User: A histidine on a strand, flanked by a second histidine and a glutamate, marks this site on a peptidase M23 domain-containing protein from Limnobacter. What do its side chains want from a helical minibinder?

The target sequence is: MDFNIEANSHVYSPVFGKVVRIAAPYKSDDRFKGLVIEGLGRYEGYQIKLFYVDPHKEIVGRTVKQGETIGTAQDLTIKYPSITNHVHFEITLNGEQIDPSRFLQEEALCKN

The starting binder is: DEEEYVKKKLKEFAEKEGPNEKALKAAIEAIEEFALDEEGSDGMSANMAVSDAEQIYKAVKNQ

Structure prediction before any mutation:
Amino acid sequence: MDFNIEANSHVYSPVFGKVVRIAAPYKSDDRFKGLVIEGLGRYEGYQIKLFYVDPHKEIVGRTVKQGETIGTAQDLTIKYPSITNHVHFEITLNGEQIDPSRFLQEEALCKN
Amino acid sequence: DEEEYVKKKLKEFAEKEGPNEKALKAAIEAIEEFALDEEGSDGMSANMAVSDAEQIYKAVKNQ
Repeated sequence: MDFNIEANSHVYSPVFGKVVRIAAPYKSDDRFKGLVIEGLGRYEGYQIKLFYVDPHKEIVGRTVKQGETIGTAQDLTIKYPSITNHVHFEITLNGEQIDPSRFLQEEALCKN
Repeated sequence: DEEEYVKKKLKEFAEKEGPNEKALKAAIEAIEEFALDEEGSDGMSANMAVSDAEQIYKAVKNQ
């Protein structure tokens, strides 16, 4: 799922979880990065992948709260000049892909 | 094999969006650069790669 976002804006964890690895969207272009988060507590079994995010220093291995900043959006227009800047978001539950927009909508409803 | 799947989906999108040779070439080249997640690693899923390729196609087509 693509989230339109201005470059250098903060990106937030959608779950309580642990940042386990840096992700790479390209085979050879290492200017662009991402994050893998494994959910904890009520989010156990969830895995989050985010691409086009510049991660905060020393974040791998850290536990993050839901809504905690995990990095900043990268600038895709450096590679694709006319592109609308965005972050990619993918979520799985026990290895099965789930719709990120439905996940976020359900989380908003459950906050009350 | 996932790369060929992603290219097929992009070509279907391009027919609906409006054929454009420059945009198609740019999006196909981008697909070939993606680190696709064939082993459940830290790369792009096929669905994520399709979504990105479509965004690149639209960006180049509208230049």

Advisor: We can follow the binder edits in order, comparing each design with the running best. Computation, not measurement, supplies every structure and every verdict on whether binding rises, falls or holds.

User: What does I56V do in the binder's third helix?

Advisor: It is computed to be strongly favorable and becomes the running best. Valine, a carbon smaller, rests against target Y80 just as isoleucine does. Binder M44 gains target Y52 while some hydrogen bonds elsewhere disappear, so the contacts do not explain so large a gain.

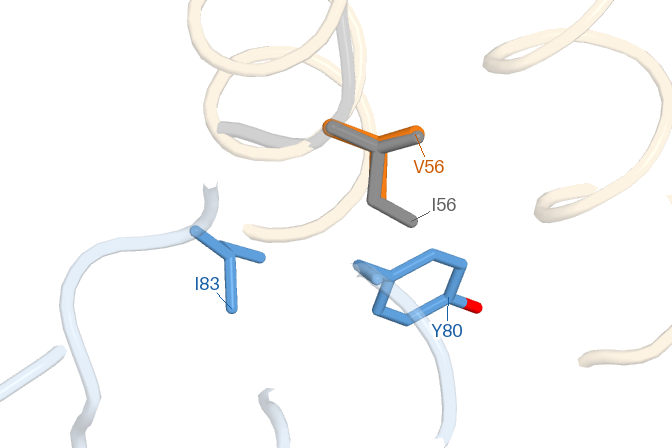
I56V near target Y80 and I83, with the old side chain gray, the new one orange and target residues blue. In every panel, a dashed line is a polar contact in that particular model; the discussion ignores those that don't recur across predictions.

User: With V56 kept, what about E32R in the second helix and D42E in the following loop?

Advisor: This design is less likely to bind, by the model. Position 32 keeps its backbone hydrogen bond to target K27. D42 packs against target R21 and V36 and forms a salt bridge with R21, whereas the longer glutamate only grazes that area. The lost charge pair may matter, though neither edit is isolated.

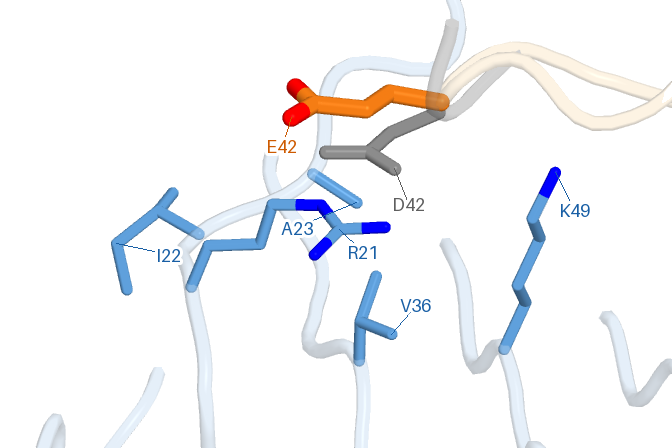
D42E beside target R21, A23, V36 and K49.

User: And M44N, in the same loop?

Advisor: The edit is computed to be highly unfavorable. Methionine lies against target P25, F51, Y52 and H88. Asparagine keeps F51 and hydrogen-bonds to H88 but loses the others, suggesting that a short polar group is a poor substitute for a flexible nonpolar chain among these rings.

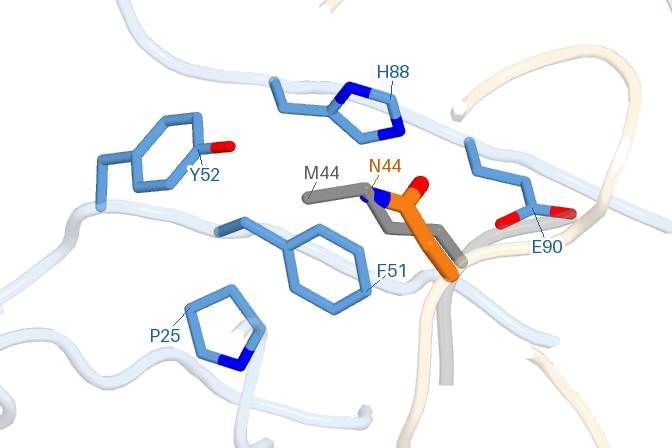
M44N among target P25, F51, Y52 and H88.

User: How about A35M in the loop with A59L in the third helix?

Advisor: Together they are computed to be unfavorable. M35 keeps the backbone bond to target P25 and the packing on Y26, adding K27. L59 adds target Y80 to S82 and I83, while binder A30 loses Y80. Bulk may be displacing existing contacts, but either edit could be responsible.

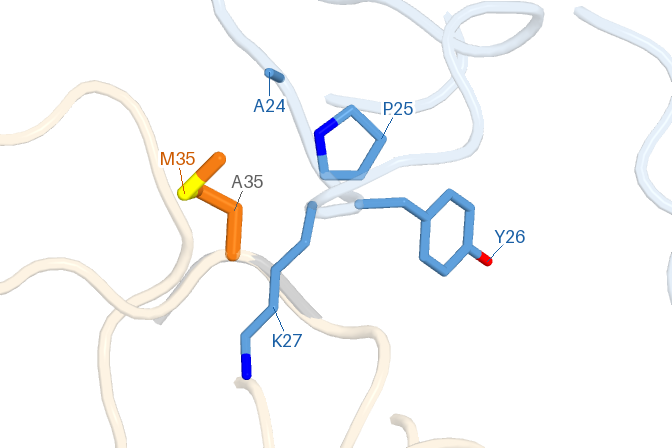
A35M alongside target P25, Y26 and K27.

User: What happens with D52E, in the third helix?

Advisor: The model makes this design less likely to bind. The longer acid trades a hydrogen bond to target Y52 for one to H86, keeps H88 and stays near the like-charged target D2. Binder D42 and M44 also lose some packing, which might outweigh the new bond.

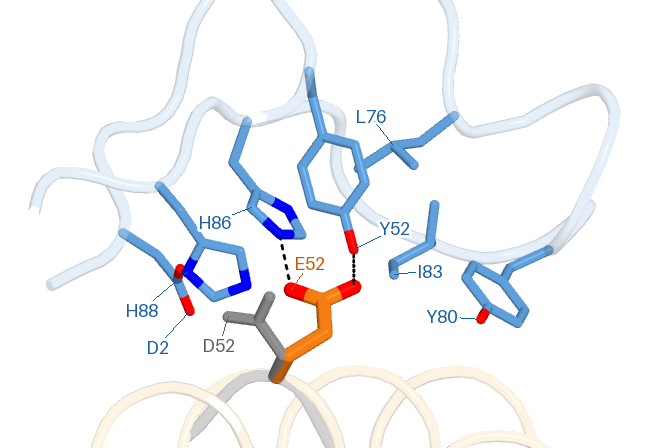
D52E near target D2, Y52, H86 and H88.

User: And D52E together with M48S, a helical turn away?

Advisor: That pair is computed to be favorable and becomes the running best. Where methionine only packs against target H88 and E90, serine hydrogen-bonds to both, and E52 bonds to H86 and H88. Since D52E alone loses ground, M48S makes the difference in this setting. A small hydroxyl probably suits these polar partners and may leave the glutamate room.

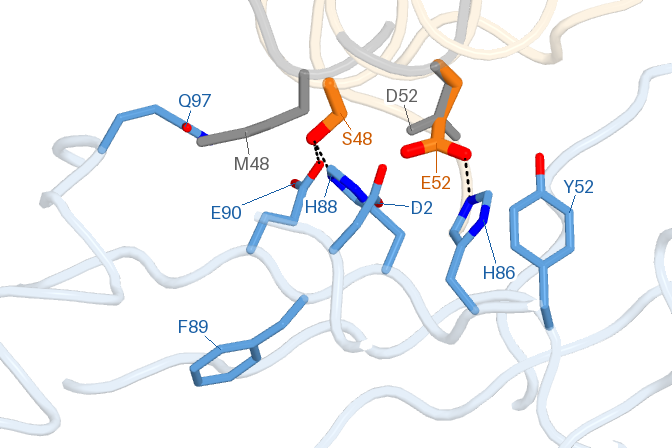
M48S and D52E facing target H86, H88 and E90.

User: Building on that, what do F34I in the loop and A59T do?

Advisor: The pair is computed to be about neutral, so the running best stays. Isoleucine takes over phenylalanine's packing against target Y26, suggesting that a ring is optional. T59 touches target S82 as well as I83, while binder Q63 shifts from S82 to the backbone of target P81.

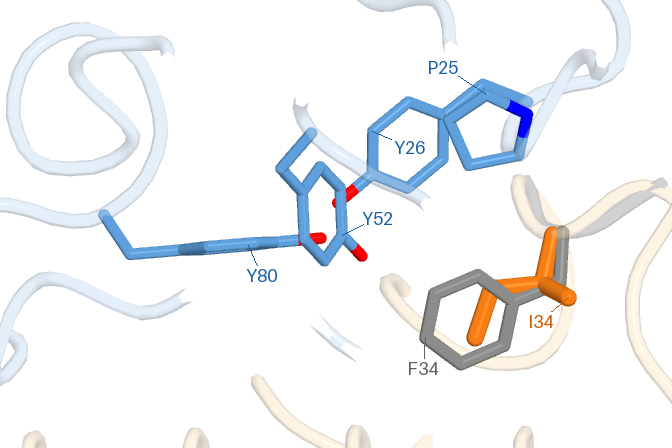
F34I near target P25, Y26 and Y80.

User: What about F34L with Q55M, in the third helix?

Advisor: By the model, binding is about as likely as before, and neither edit is kept. Leucine also covers target Y26. M55 adds target I83 to the H86 contact that glutamine makes, without a net benefit for the pair.

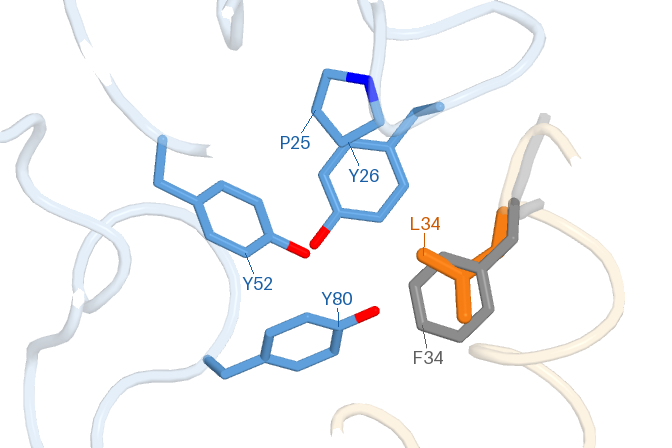
F34L near target P25, Y26 and Y80.

User: And A35K with Q55I?

Advisor: This design is more likely to bind, by the model, and becomes the running best. K35 keeps alanine's contacts with target P25, Y26 and K27. I55 extends from target H86 to D2 and I83, and binder E39 gains a salt bridge with K27. The branched nonpolar side chain plausibly fits well beside I83, but the credit cannot be divided.

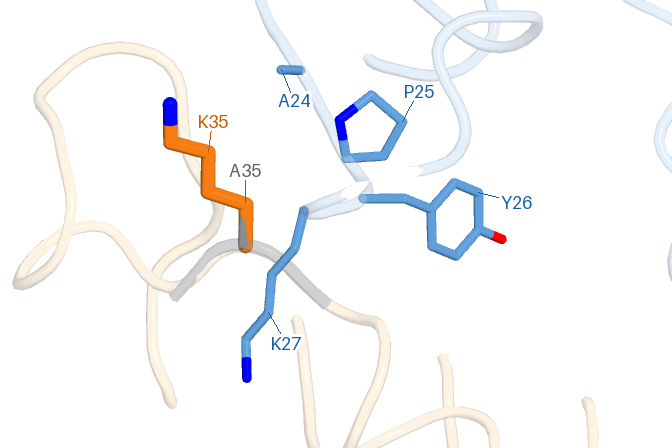
A35K alongside target P25, Y26 and K27.

User: From there, what do E33Y in the second helix and V60N in the third do?

Advisor: They are computed to be very unfavorable. Tyrosine keeps the backbone bond to target K27 but replaces glutamate's salt bridge to K79 with simple packing. V60 only brushes target S82, and asparagine makes no lasting contact. Losing the charge pair is one possible cause; asparagine's poor fit to helices is another.

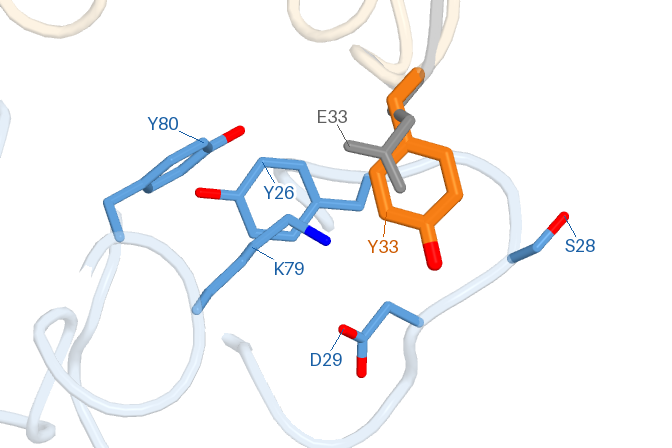
E33Y near target Y26, D29 and K79.

User: How does D42N fare alone?

Advisor: It is computed to make little difference and is not carried forward. Asparagine keeps the packing on target A23 and the backbone bond to A24, and adds a bond to the I22 backbone. In the running best, D42 no longer pairs with target R21, which may be why its charge is dispensable.

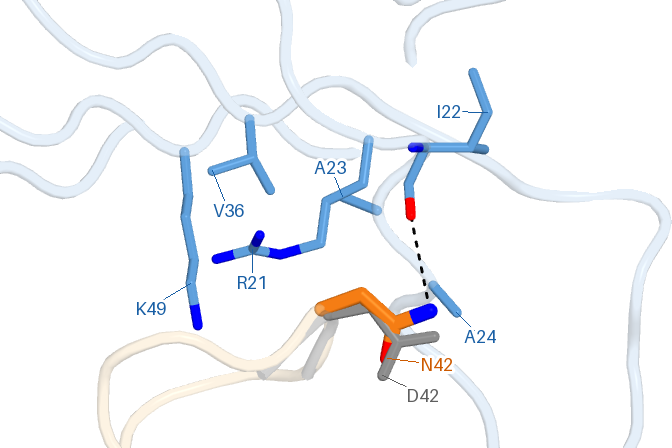
D42N beside target R21, I22, A23 and A24.

User: What about E52H with Q63H, at the binder's end?

Advisor: Binding becomes much less likely, by the model. H52 still hydrogen-bonds to target H86 and H88 and adds packing on Y52. H63 touches target S82 but loses glutamine's hydrogen bond to it. These modest changes do not account for so large a drop, and the edits are not separated.

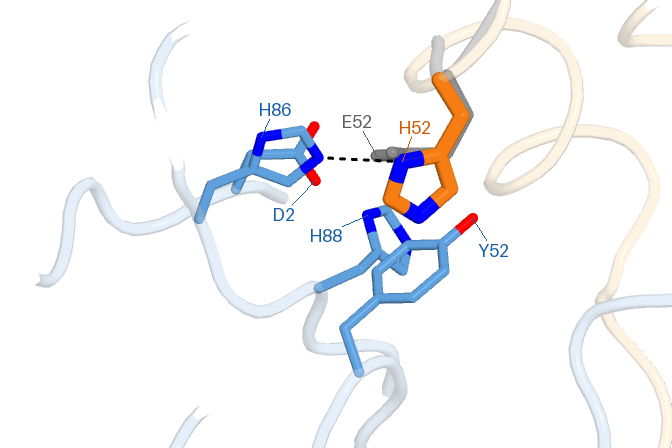
E52H among target D2, Y52, H86 and H88.

User: And S48M with V56I, restoring both starting residues?

Advisor: The reversal is computed to be unfavorable. Methionine gives up serine's hydrogen bonds to target H88 and E90, and binder E52 stops packing against H88. Isoleucine meets target Y80 as valine does. This agrees with the earlier preference for the smaller residues, without showing each one's share.

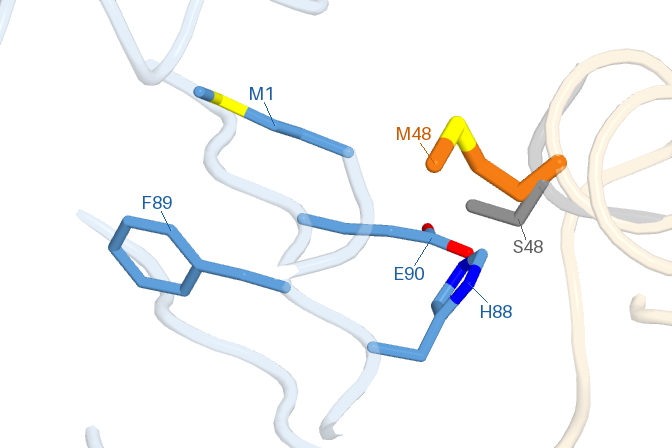
S48M next to target H88 and E90.

User: What if E33Y comes with A59I?

Advisor: The model finds this design far less likely to bind. Y33 packs against target Y26, D29 and K79, again without the salt bridge. I59 keeps target I83 but loses alanine's backbone bond to S82. Both tyrosine designs fall sharply, which casts suspicion on E33Y, though it never appears alone.

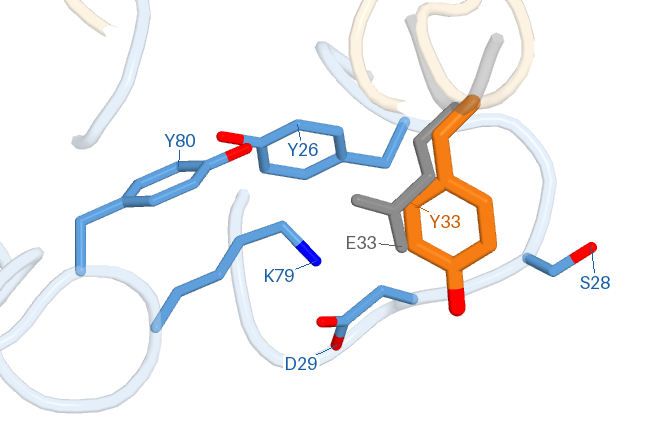
E33Y near target Y26, D29 and K79.

User: How about A30V, in the second helix, with Q63R?

Advisor: The combination is computed to be unfavorable. Valine touches target Y80 as alanine does, while arginine stays against target S82 without glutamine's hydrogen bond. That bond may contribute, but it also vanishes in the neutral F34I and A59T design, so it is an incomplete explanation.

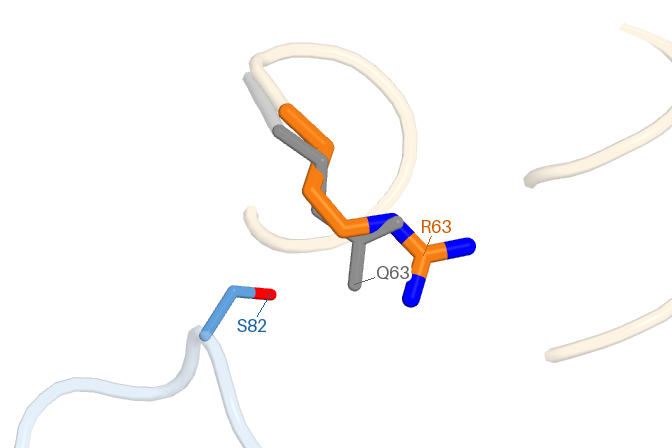
Q63R beside target S82.

User: What do M44T and I55V do?

Advisor: They leave the design much less likely to bind, by the model. Threonine keeps target F51 and hydrogen-bonds to E90 but loses P25. Valine keeps target I83 but no longer reaches D2 or H86. Both edits shrink the packed surface, and the result echoes M44N, although I55V may share the cost.

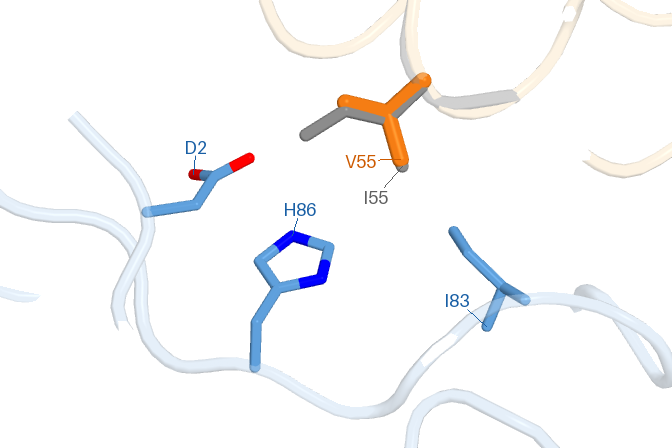
I55V near target D2, I83 and H86.

User: And F34M with E52Q?

Advisor: This pair is computed to be roughly neutral, and the running best stands. Methionine packs against target Y26 like phenylalanine. Glutamine keeps the bonds to target H86 and H88 and replaces the like-charge approach to D2 with a hydrogen bond. Hydrogen bonding therefore seems more important here than negative charge.

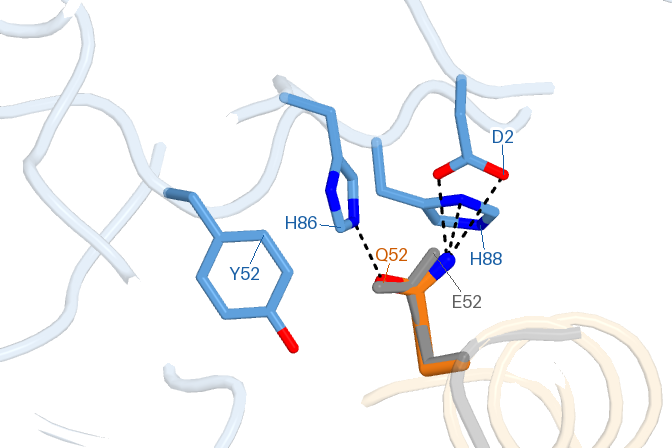
E52Q among target D2, Y52, H86 and H88.

User: What about S51V, in the third helix?

Advisor: By the model, the design is about equally likely to bind, and S51 stays. Valine exchanges serine's hydrogen bond to target D2 for packing against H88, and the two effects may cancel.

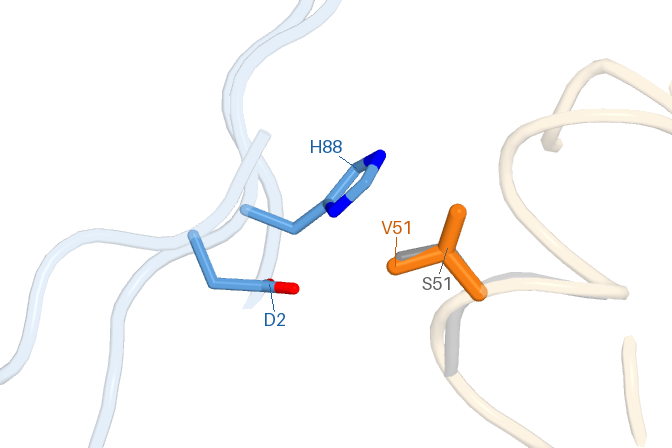
S51V between target D2 and H88.

User: And S48H?

Advisor: It is computed to be unfavorable. Histidine packs against target H88 and E90 without serine's hydrogen bonds, much as methionine does. Polarity alone appears insufficient; the group probably must be small enough to sit in bonding position.

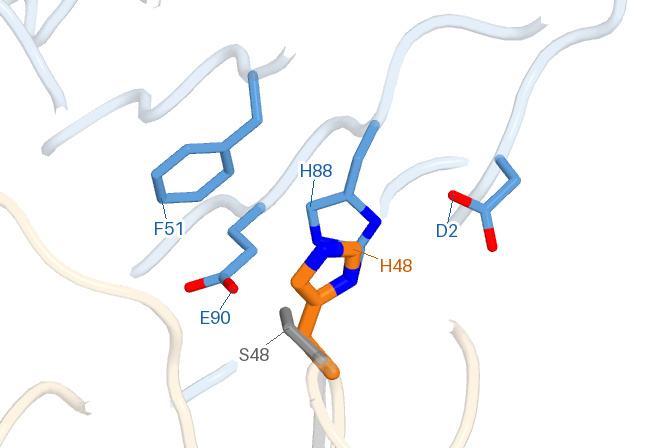
S48H near target F51, H88 and E90.

User: Which design is best overall?

Advisor: The one carrying A35K, M48S, D52E, Q55I and I56V. It is far more likely to bind than the start, by the model, and its interface is predicted with confidence.

Its sequence is: DEEEYVKKKLKEFAEKEGPNEKALKAAIEAIEEFKLDEEGSDGMSANSAVSEAEIVYKAVKNQ

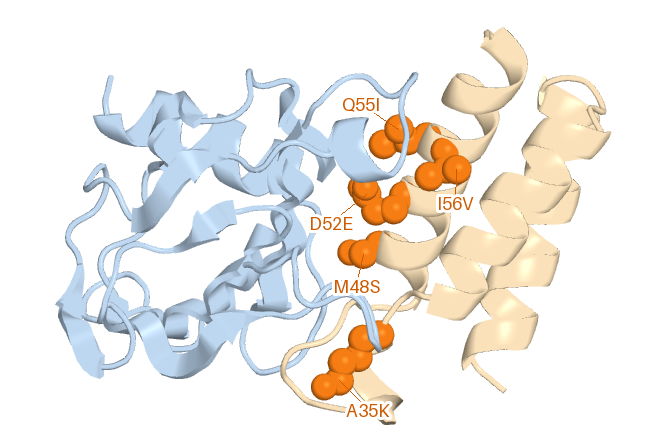
The whole final complex, with the target pale blue, the binder pale orange and side chains that differ from the start as orange spheres.

User: So what does this target want from a binder?

Advisor: The predictions favor small serine at binder position 48, bonding to target H88 and E90, paired with glutamate, or possibly glutamine, at 52 for H86 and H88. They favor nonpolar packing around that polar center: methionine at 44 against target P25 and F51, valine at 56 against Y80 and, less certainly, isoleucine at 55 against I83.

Binder positions 32, 33 and 35 hold target K27 and P25 through backbone bonds, and the evidence from paired edits supports keeping E33 opposite target K79. Position 34 appears to accept various sizable nonpolar residues against target Y26, while 42 tolerates asparagine and 51 valine.

The predictions argue against short polar residues at 44, bulky ones at 48, and E52 beside M48. More tentatively, they disfavor tyrosine at 33, histidine at 52, large residues at 59 and replacing Q63.